Nanobody variants against ribosomal subunit interface protein

Target, ribosomal subunit interface protein: MKVQINTDKNIEGSARLESYFAAETEKSLDRFQDKITRVEIHFGDENGEKFSLHDKKCVIEVRPVKLQPITVTEHAESLEKAFSGALAKAKKSLTTTFEKIKEH

Starting nanobody, numbered sequentially along the chain: QVKLQQSGGGLVQPGGSLRLSCAASESVPGVPAWGWYRQAPGNQRELVATIYVNGMPEYADSVKGRFTISRDNAKNTVYLQMNNLEPGDTAVYYCNLLVFSTTRWSVQYWGQGTQVTVSS

Predicted complex (target, then binder):
């Protein structure tokens, strides 16, 4: 699988953060690697009407072979927590999707 | 408040070895990466080595096979073992700590730098 990471703005140390997140994504989704062509990860801020402690956003789009993309979103207080939550959601969605295909 | 205390460095002959140390004043949660940068006069600061929290190291091509980054978590310390030093390795070396932040996505902490001079 190919992992691509995008952010809304330049972040100090972004190259090392991208390497870290890509490695964690590949490790977490390793059992699906033959069934996924691409993973796109987007980080952003989402402002409410007031400051929010959960304004960091991570969107993960997974492209399974011969299937429609799966998109998940997590909001959290930090990039790490938003990423971890989104990755857990993606893993769960992939597990459910491929278990259904095995059943016919 | 995290402070990075660097030690090691100095003058060495070509082919020699040095070990740099960098100790954090306290244990810091949320650290994806520790690193070493260097800057020679008239050049931009460049990344030399990184070790990620998962244990994966990465090196600049110019130092692969000669430098080794490692961590001692009990001492909050990162090391750079530098072997087969060349005059081109002469620079000020800075340790670096990359930390996740709730206010600024990520922040970096820098040591004060230590001079490494490779000269006969």
């Amino acid at each position: 699988m190919k992992v691509q990471i995008n952010t809304d703005k330049n972040i100090e140390g972004s190259a090392r953060l991208e390497s870290y997140f890509a490695a964690e994504t590949e490790k977490s989704l390793d059992r699906f690697q033959d069934k996924i062509t691409r993973v796109e990860i987007h980080f952003g801020d989402e402002n409410g009407e007031k400051f929010s402690l959960h304004d960091k956003k991570c969107v993960i789009e997974v492209r399974p072979v011969k299937l429609q993309p799966i998109t998940v979103t997590e909001h959290a207080e930090s990039l790490e927590k938003a990423f971890s939550g989104a990755l857990a959601k993606a893993k769960k969605s992939l597990t459910t999707t491929f278990e259904k295909i095995k059943e016919h | 408040q995290v402070k990075l205390q660097q030690s090691g460095g100095g003058l060495v002959q070509p082919g020699g070895s040095l070990r740099l140390s960098c100790a954090a004043s306290e244990s810091v949660p949320g650290v994806p990466a520790w690193g070493w940068y260097r800057q020679a006069p008239g050049n931009q600061r460049e990344l030399v080595a990184t070790i990620y929290v998962n244990g994966m190291p990465e090196y600049a091509d110019s130092v692969k096979g000669r430098f080794t980054i490692s961590r001692d978590n009990a001492k909050n310390t990162v090391y750079l073992q530098m072997n087969n030093l060349e005059p081109g390795d002469t620079a000020v070396y800075y340790c670096n700590l990359l930390v996740f932040s709730t206010t600024r996505w990520s922040v970096q902490y820098w040591g004060q730098g230590t001079q490494v001079t490779v000269s006969s």

All structures and binding effects described here were predicted by computation, and none was measured.

The first variant was Pro32Gly+Phe100Tyr, and its predicted binding was far weaker than that of the starting design. Binder Pro32 in CDR1 and Phe100 in CDR3 had both rested against target Leu17 and Tyr20, with Phe100 also reaching Phe21 and Glu80. The variant could not be placed reliably. Glycine may have loosened CDR1, or the added hydroxyl may have suited this largely nonpolar patch poorly.

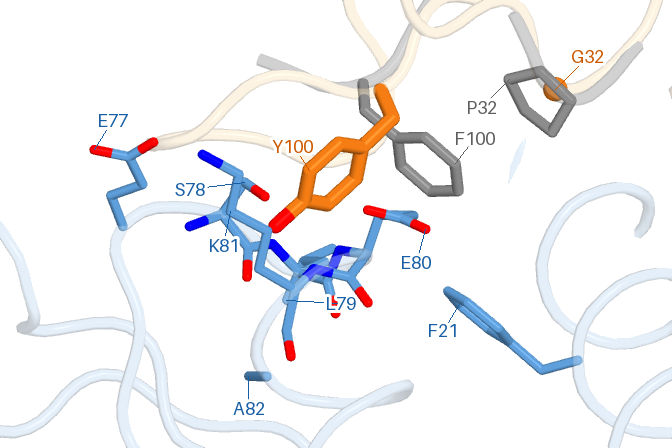
Phe100Tyr and Pro32Gly laid onto the earlier pose near target Phe21, Leu79 and Glu80, with old side chains gray, new ones orange and target residues blue. Each close-up shows one of several predicted models, with close polar atoms joined by dashes; only those that persist from model to model count as bonds in the text.

With Pro32Leu+Glu58Leu+Trp105Phe, modelled binding stayed about where it was. Binder Leu32 added target Phe21 to the proline's contacts, and position 58 lost a faint touch on Ser19. Binder Trp105 had nestled among target residues including Ile11, Phe43 and Leu79 and hydrogen-bonded to Asp45, whereas Phe105 found no stable partner. The pose shifted, bringing binder Phe100 onto target Phe43 and binder Tyr52 into a hydrogen bond with the Arg16 backbone, which perhaps compensated. The starting design remained the current lead.

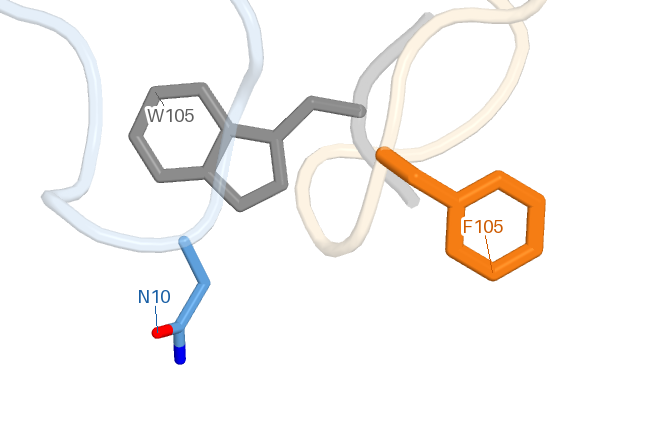
Trp105Phe near target Asn10, with the old binder laid onto the new pose.

Pro32Tyr+Tyr52Phe+Asn96Asp seemed to help predicted binding and became the current lead. Binder Tyr32 and Phe52 kept their predecessors' contacts along the target helix bearing Arg16 and Tyr20. In CDR3, Asp96 turned a hydrogen bond to target Arg16 into a salt bridge, although binder Gln108 lost its bond to that arginine. Charge pairing was a plausible source of the gain, but no swap was tested alone.

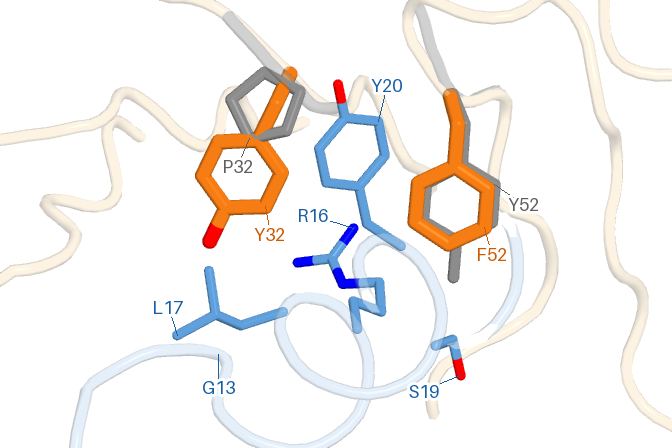
Tyr52Phe and Pro32Tyr beside target Arg16, Leu17, Ser19 and Tyr20.

Against the target, Asn54Ile+Asp96Trp+Val107Lys was predicted to perform far worse than the current lead. No dependable bound arrangement emerged. Binder Asn54 had hydrogen-bonded to target Glu24 and Asp96 had paired with Arg16, roles that neither replacement could be expected to fill. Binder Val107 had only grazed target Glu12.

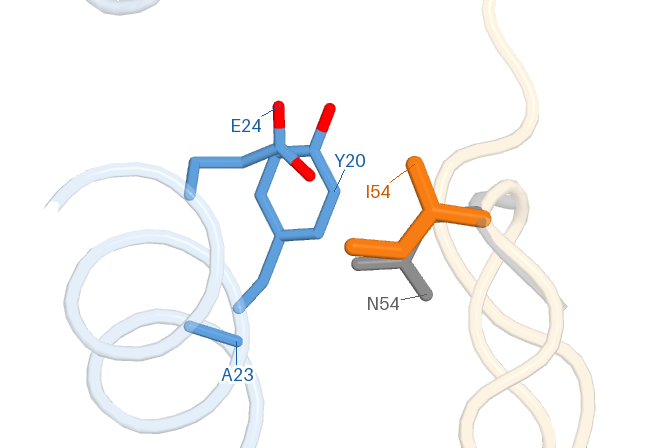
Asn54Ile laid onto the earlier pose, beside target Tyr20, Ala23 and Glu24.

The computed affinity of Tyr32Phe+Asp96Leu decreased sharply. Binder position 32, which had lain against target Leu17 and Tyr20, lost only a hydroxyl, while position 96 lost the charge facing Arg16. The new contacts were uncertain, but a second large loss on replacing Asp96 suggested that the arginine needed a polar partner there.

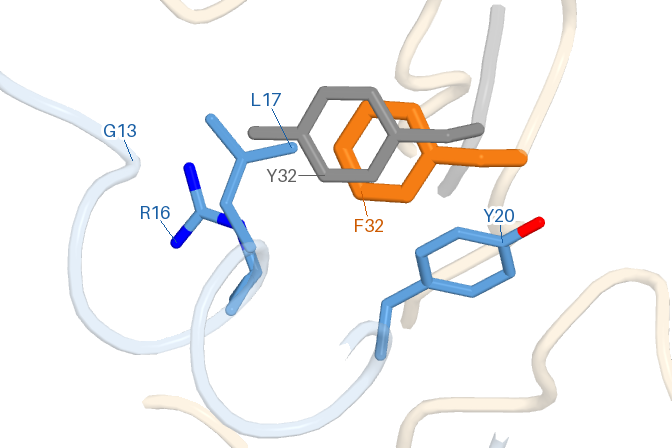
Tyr32Phe with target Gly13, Arg16, Leu17 and Tyr20.

Next assessed was Leu98Trp+Phe100Asn, whose predicted binding was much weaker than that of the current lead. Binder Leu98 had sat against target Gly13 and Arg16, and Phe100 had covered Leu17, Tyr20 and Phe21. The variant had no convincing placement, so crowding by the tryptophan and loss of aromatic cover both remained possible causes.

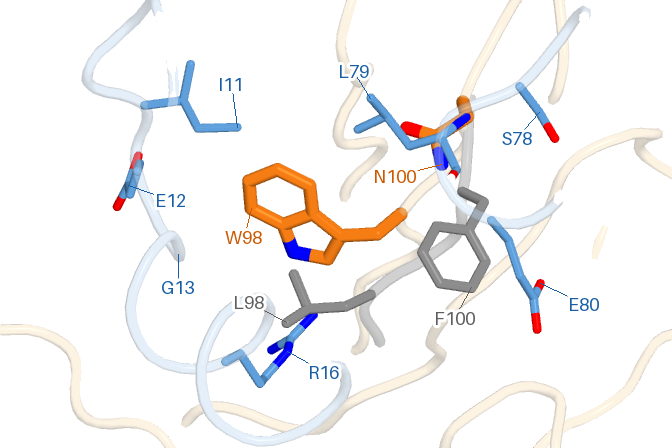
Phe100Asn and Leu98Trp with target Gly13, Arg16, Leu79 and Glu80.

When it came to Thr50Trp+Leu98Met+Ser106Arg, modelled binding got far worse. Binder Thr50 in CDR2 and Leu98 had flanked target Arg16, while Ser106 had hydrogen-bonded to the backbone of target Glu12. The larger or longer replacements may not have fitted, though the complex was too uncertain to show this.

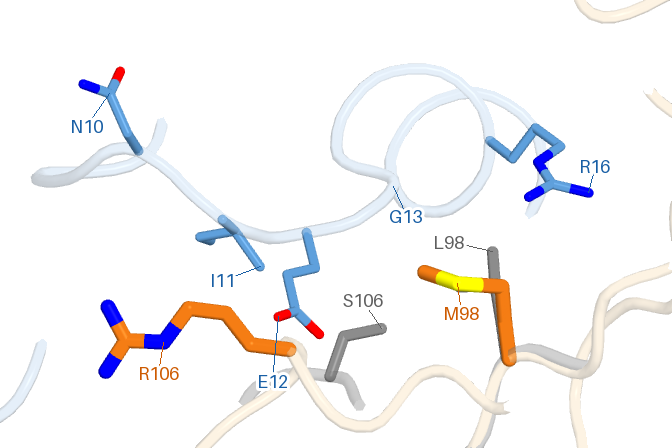
Ser106Arg and Leu98Met laid onto the earlier pose, near target Glu12, Gly13 and Arg16.

Leu98Val+Trp105Leu appeared to hurt predicted binding. The shorter binder Val98 scarcely reached target Arg16. Binder Leu105 kept target Ile11, Phe43 and Leu79 and added Leu17 and Phe21, but gave up Thr7, Gly44, Asp45 and Lys56. Leucine thus found nonpolar neighbors without spanning the same surface as the indole, and either reduction in size could have mattered.

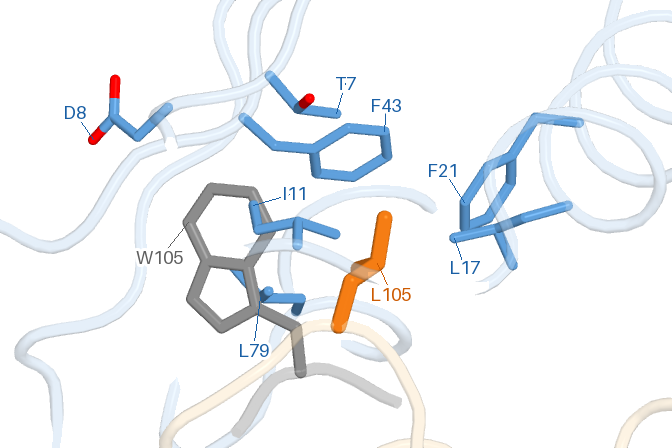
Trp105Leu among target Ile11, Leu17, Phe21, Phe43 and Leu79.

Pro57Ile+Arg104Lys performed better against the target in the prediction and replaced the current lead. Binder position 57 in CDR2 made no lasting target contact before or after. In CDR3, Arg104 had formed a salt bridge with target Glu12, whereas Lys104 merely brushed Ile11. Binder Met56 gained contact with target Ser19, but the contacts did not readily explain the improvement.

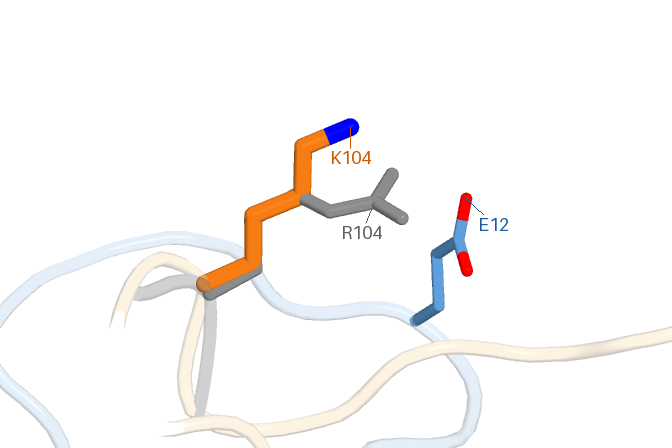
Arg104Lys beside target Glu12.

The predicted affinity of Phe52Leu+Phe100Ser fell steeply. Binder Leu52 still lay against target Arg16 and Tyr20 and added Ser19. Binder Ser100, however, abandoned target Leu17, Tyr20, Phe21 and Glu80 for a marginal touch on Ser78. Uncovering that patch seemed the likelier cause, since a small polar side chain cannot bury what a phenyl ring does, although the swaps were not separated.

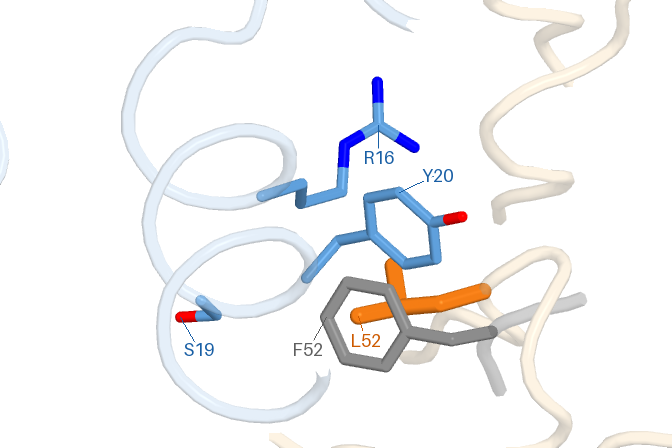
Phe52Leu with target Arg16, Ser19 and Tyr20.

For Thr50Ile+Val107Tyr, computed binding was far weaker than that of the current lead. Binder Thr50 had adjoined target Arg16, and Val107 had only skimmed Glu12. No trustworthy complex was obtained. As with the earlier tryptophan, a bulkier residue lacking the hydroxyl at position 50 may have disturbed the arginine's surroundings, but Tyr107 could also have contributed.

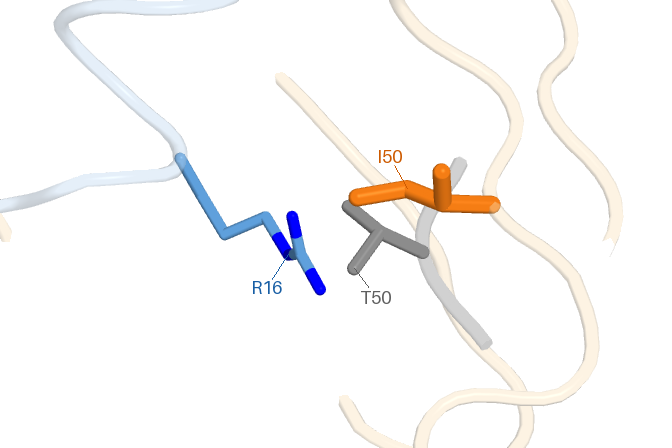
Thr50Ile beside target Arg16.

With Tyr32Phe+Thr50Leu, predicted binding got much worse. Binder Phe32 retained target Leu17 and Tyr20, and Leu50 still met Arg16, but the binder's framework Leu47 lost contact with that arginine. These changes looked small for so large a drop, though every variant that enlarged position 50 had now fared badly.

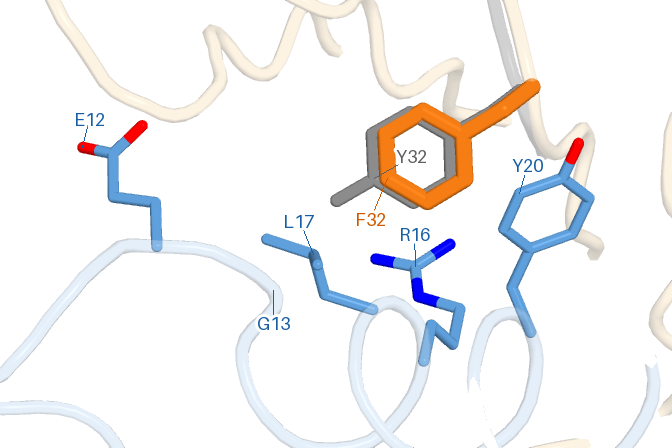
Tyr32Phe near target Glu12, Arg16, Leu17 and Tyr20.

Leu98Ser+Gln108Lys seemed to hurt modelled binding severely. Binder Ser98 exchanged nonpolar contact with target Arg16 for a hydrogen bond. Binder Gln108 had made a backbone hydrogen bond to target Glu12, whereas Lys108 put a positive charge near Arg16. The arginine also lost its hydrogen bond with binder Tyr37 and its contact with Leu47. Repulsion and a rearranged arginine site were both plausible explanations.

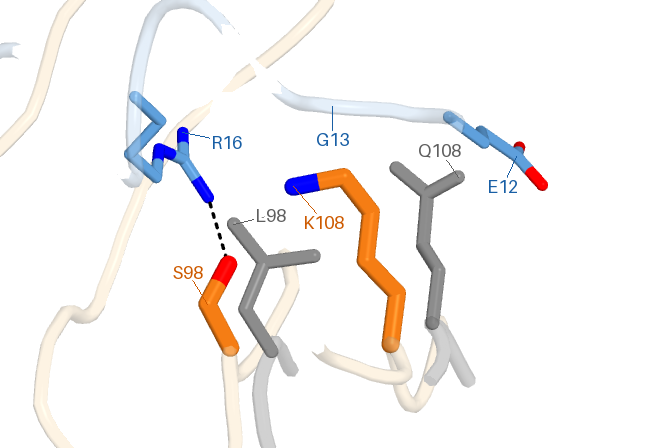
Gln108Lys and Leu98Ser with target Glu12, Gly13 and Arg16.

Against the target, Tyr32Asn+Val53Ile was predicted to perform on par with the current lead and was not carried forward. Binder Asn32 kept target Leu17 but lost Tyr20, which Ile53 contacted as the valine had. Elsewhere, binder Thr50 gained a hydrogen bond to target Arg16, Leu98 reached Leu17 and Phe100 reached Leu79. A ring at position 32 therefore appeared dispensable in this combination.

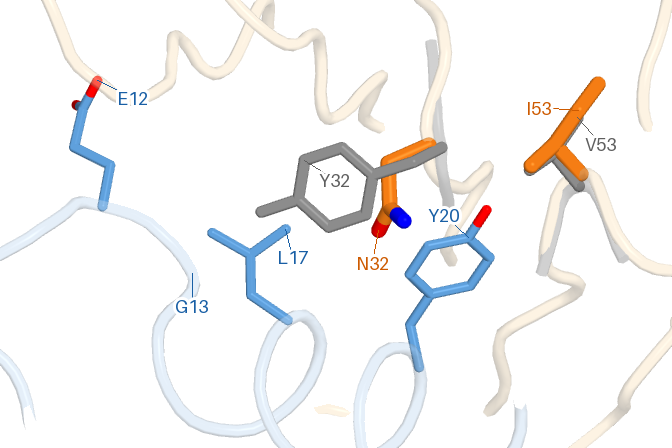
Tyr32Asn and Val53Ile with target Glu12, Gly13, Leu17 and Tyr20.

The computed affinity of Tyr32Phe+Leu98Phe decreased. Binder Phe32 preserved the tyrosine's contacts, while Phe98 lay against target Glu12 and Gly13 instead of Arg16. Losing the leucine beside the arginine may have been costly. However, every variant containing Tyr32Phe had lost ground, so that swap could not be cleared.

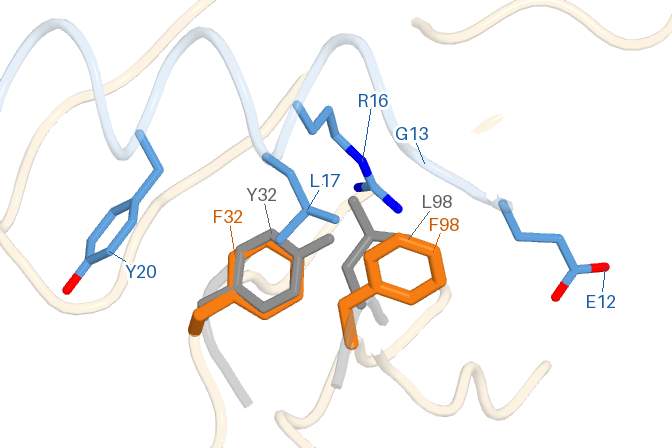
Tyr32Phe and Leu98Phe with target Glu12, Gly13, Arg16, Leu17 and Tyr20.

Glu58Arg+Ser106Thr was assessed next, and its predicted binding was stronger than that of the current lead, which it replaced. Binder Ser106 had by then only a glancing contact with target Glu12. Thr106 hydrogen-bonded to that residue's backbone and leaned on Leu17, consistent with threonine offering both a hydroxyl and a methyl group. Binder Phe100 and Thr102 also gained target Leu79 and Glu77, respectively. Binder Arg58 had no persistent target contact, but an effect of its charge reversal could not be excluded.

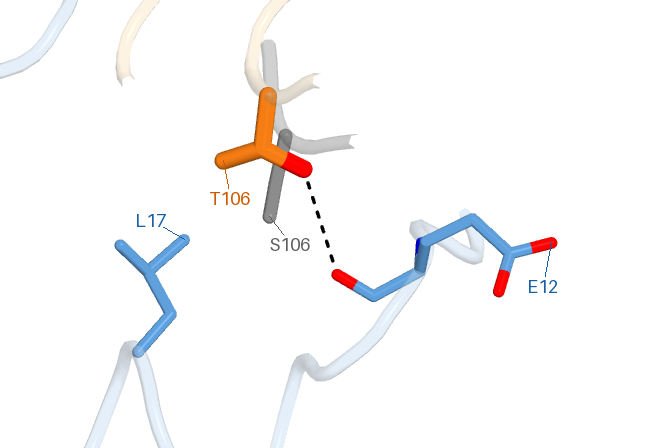
Ser106Thr with target Glu12 and Leu17.

As for Ser101Gln+Trp105Ile, modelled binding got far worse. Binder Gln101 lost the serine's faint contacts with target Lys56, Glu77 and Ser78. Binder Ile105 only grazed target Ile11, giving up the tryptophan's broad footprint and its hydrogen bond to Asp45. The newly gained packing by binder Phe100, Thr102 and Thr106 also disappeared, suggesting that the indole had helped seat CDR3 in this pose.

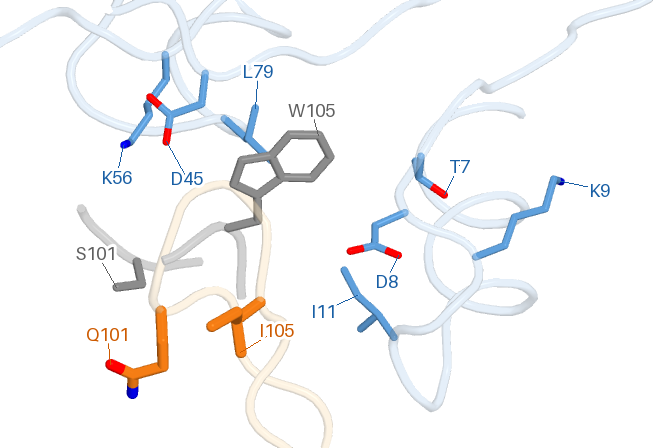
Trp105Ile and Ser101Gln with target Thr7, Ile11, Asp45, Lys56 and Leu79.

The best design overall carried Pro32Tyr+Tyr52Phe+Pro57Ile+Glu58Arg+Asn96Asp+Arg104Lys+Ser106Thr. It had a confidently modelled interface and was predicted to bind far better than the starting nanobody.

Final sequence: QVKLQQSGGGLVQPGGSLRLSCAASESVPGVYAWGWYRQAPGNQRELVATIFVNGMIRYADSVKGRFTISRDNAKNTVYLQMNNLEPGDTAVYYCDLLVFSTTKWTVQYWGQGTQVTVSS

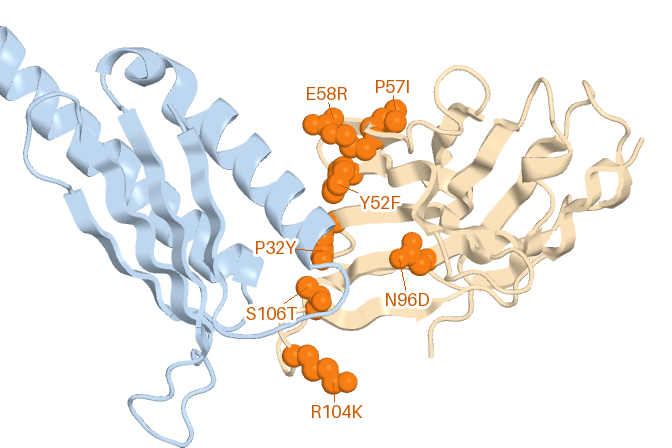
The whole final complex, with the target pale blue, the binder pale orange and side chains that differ from the start as orange spheres.

The predictions favored a binder that enclosed target Arg16, with an acidic partner at binder position 96, a hydrogen bond from framework Tyr37, and close packing from Leu47, a small Thr50 and Leu98. Along the same target helix, they favored binder Phe100 over Leu17, Tyr20 and Phe21, nonpolar binder residues at 52 and 53 against Tyr20, and binder Asn54 hydrogen-bonding to Glu24. In CDR3, the preferred design had Trp105 spanning the surface around target Ile11, Phe43, Asp45 and Leu79, and Thr106 linking the target's Glu12 backbone to Leu17. Binder position 32 was more permissive, accepting leucine or asparagine in some combinations.

The predictions disfavored variants with a hydrophobic residue at binder position 96, extra bulk at 50, a positive charge near target Arg16, or replacements for binder Leu98 or Phe100. Aliphatic residues at binder position 105 also accompanied losses, and phenylalanine there broke even in a shifted pose. Because every variant combined swaps, these preferences for individual positions remained inferences.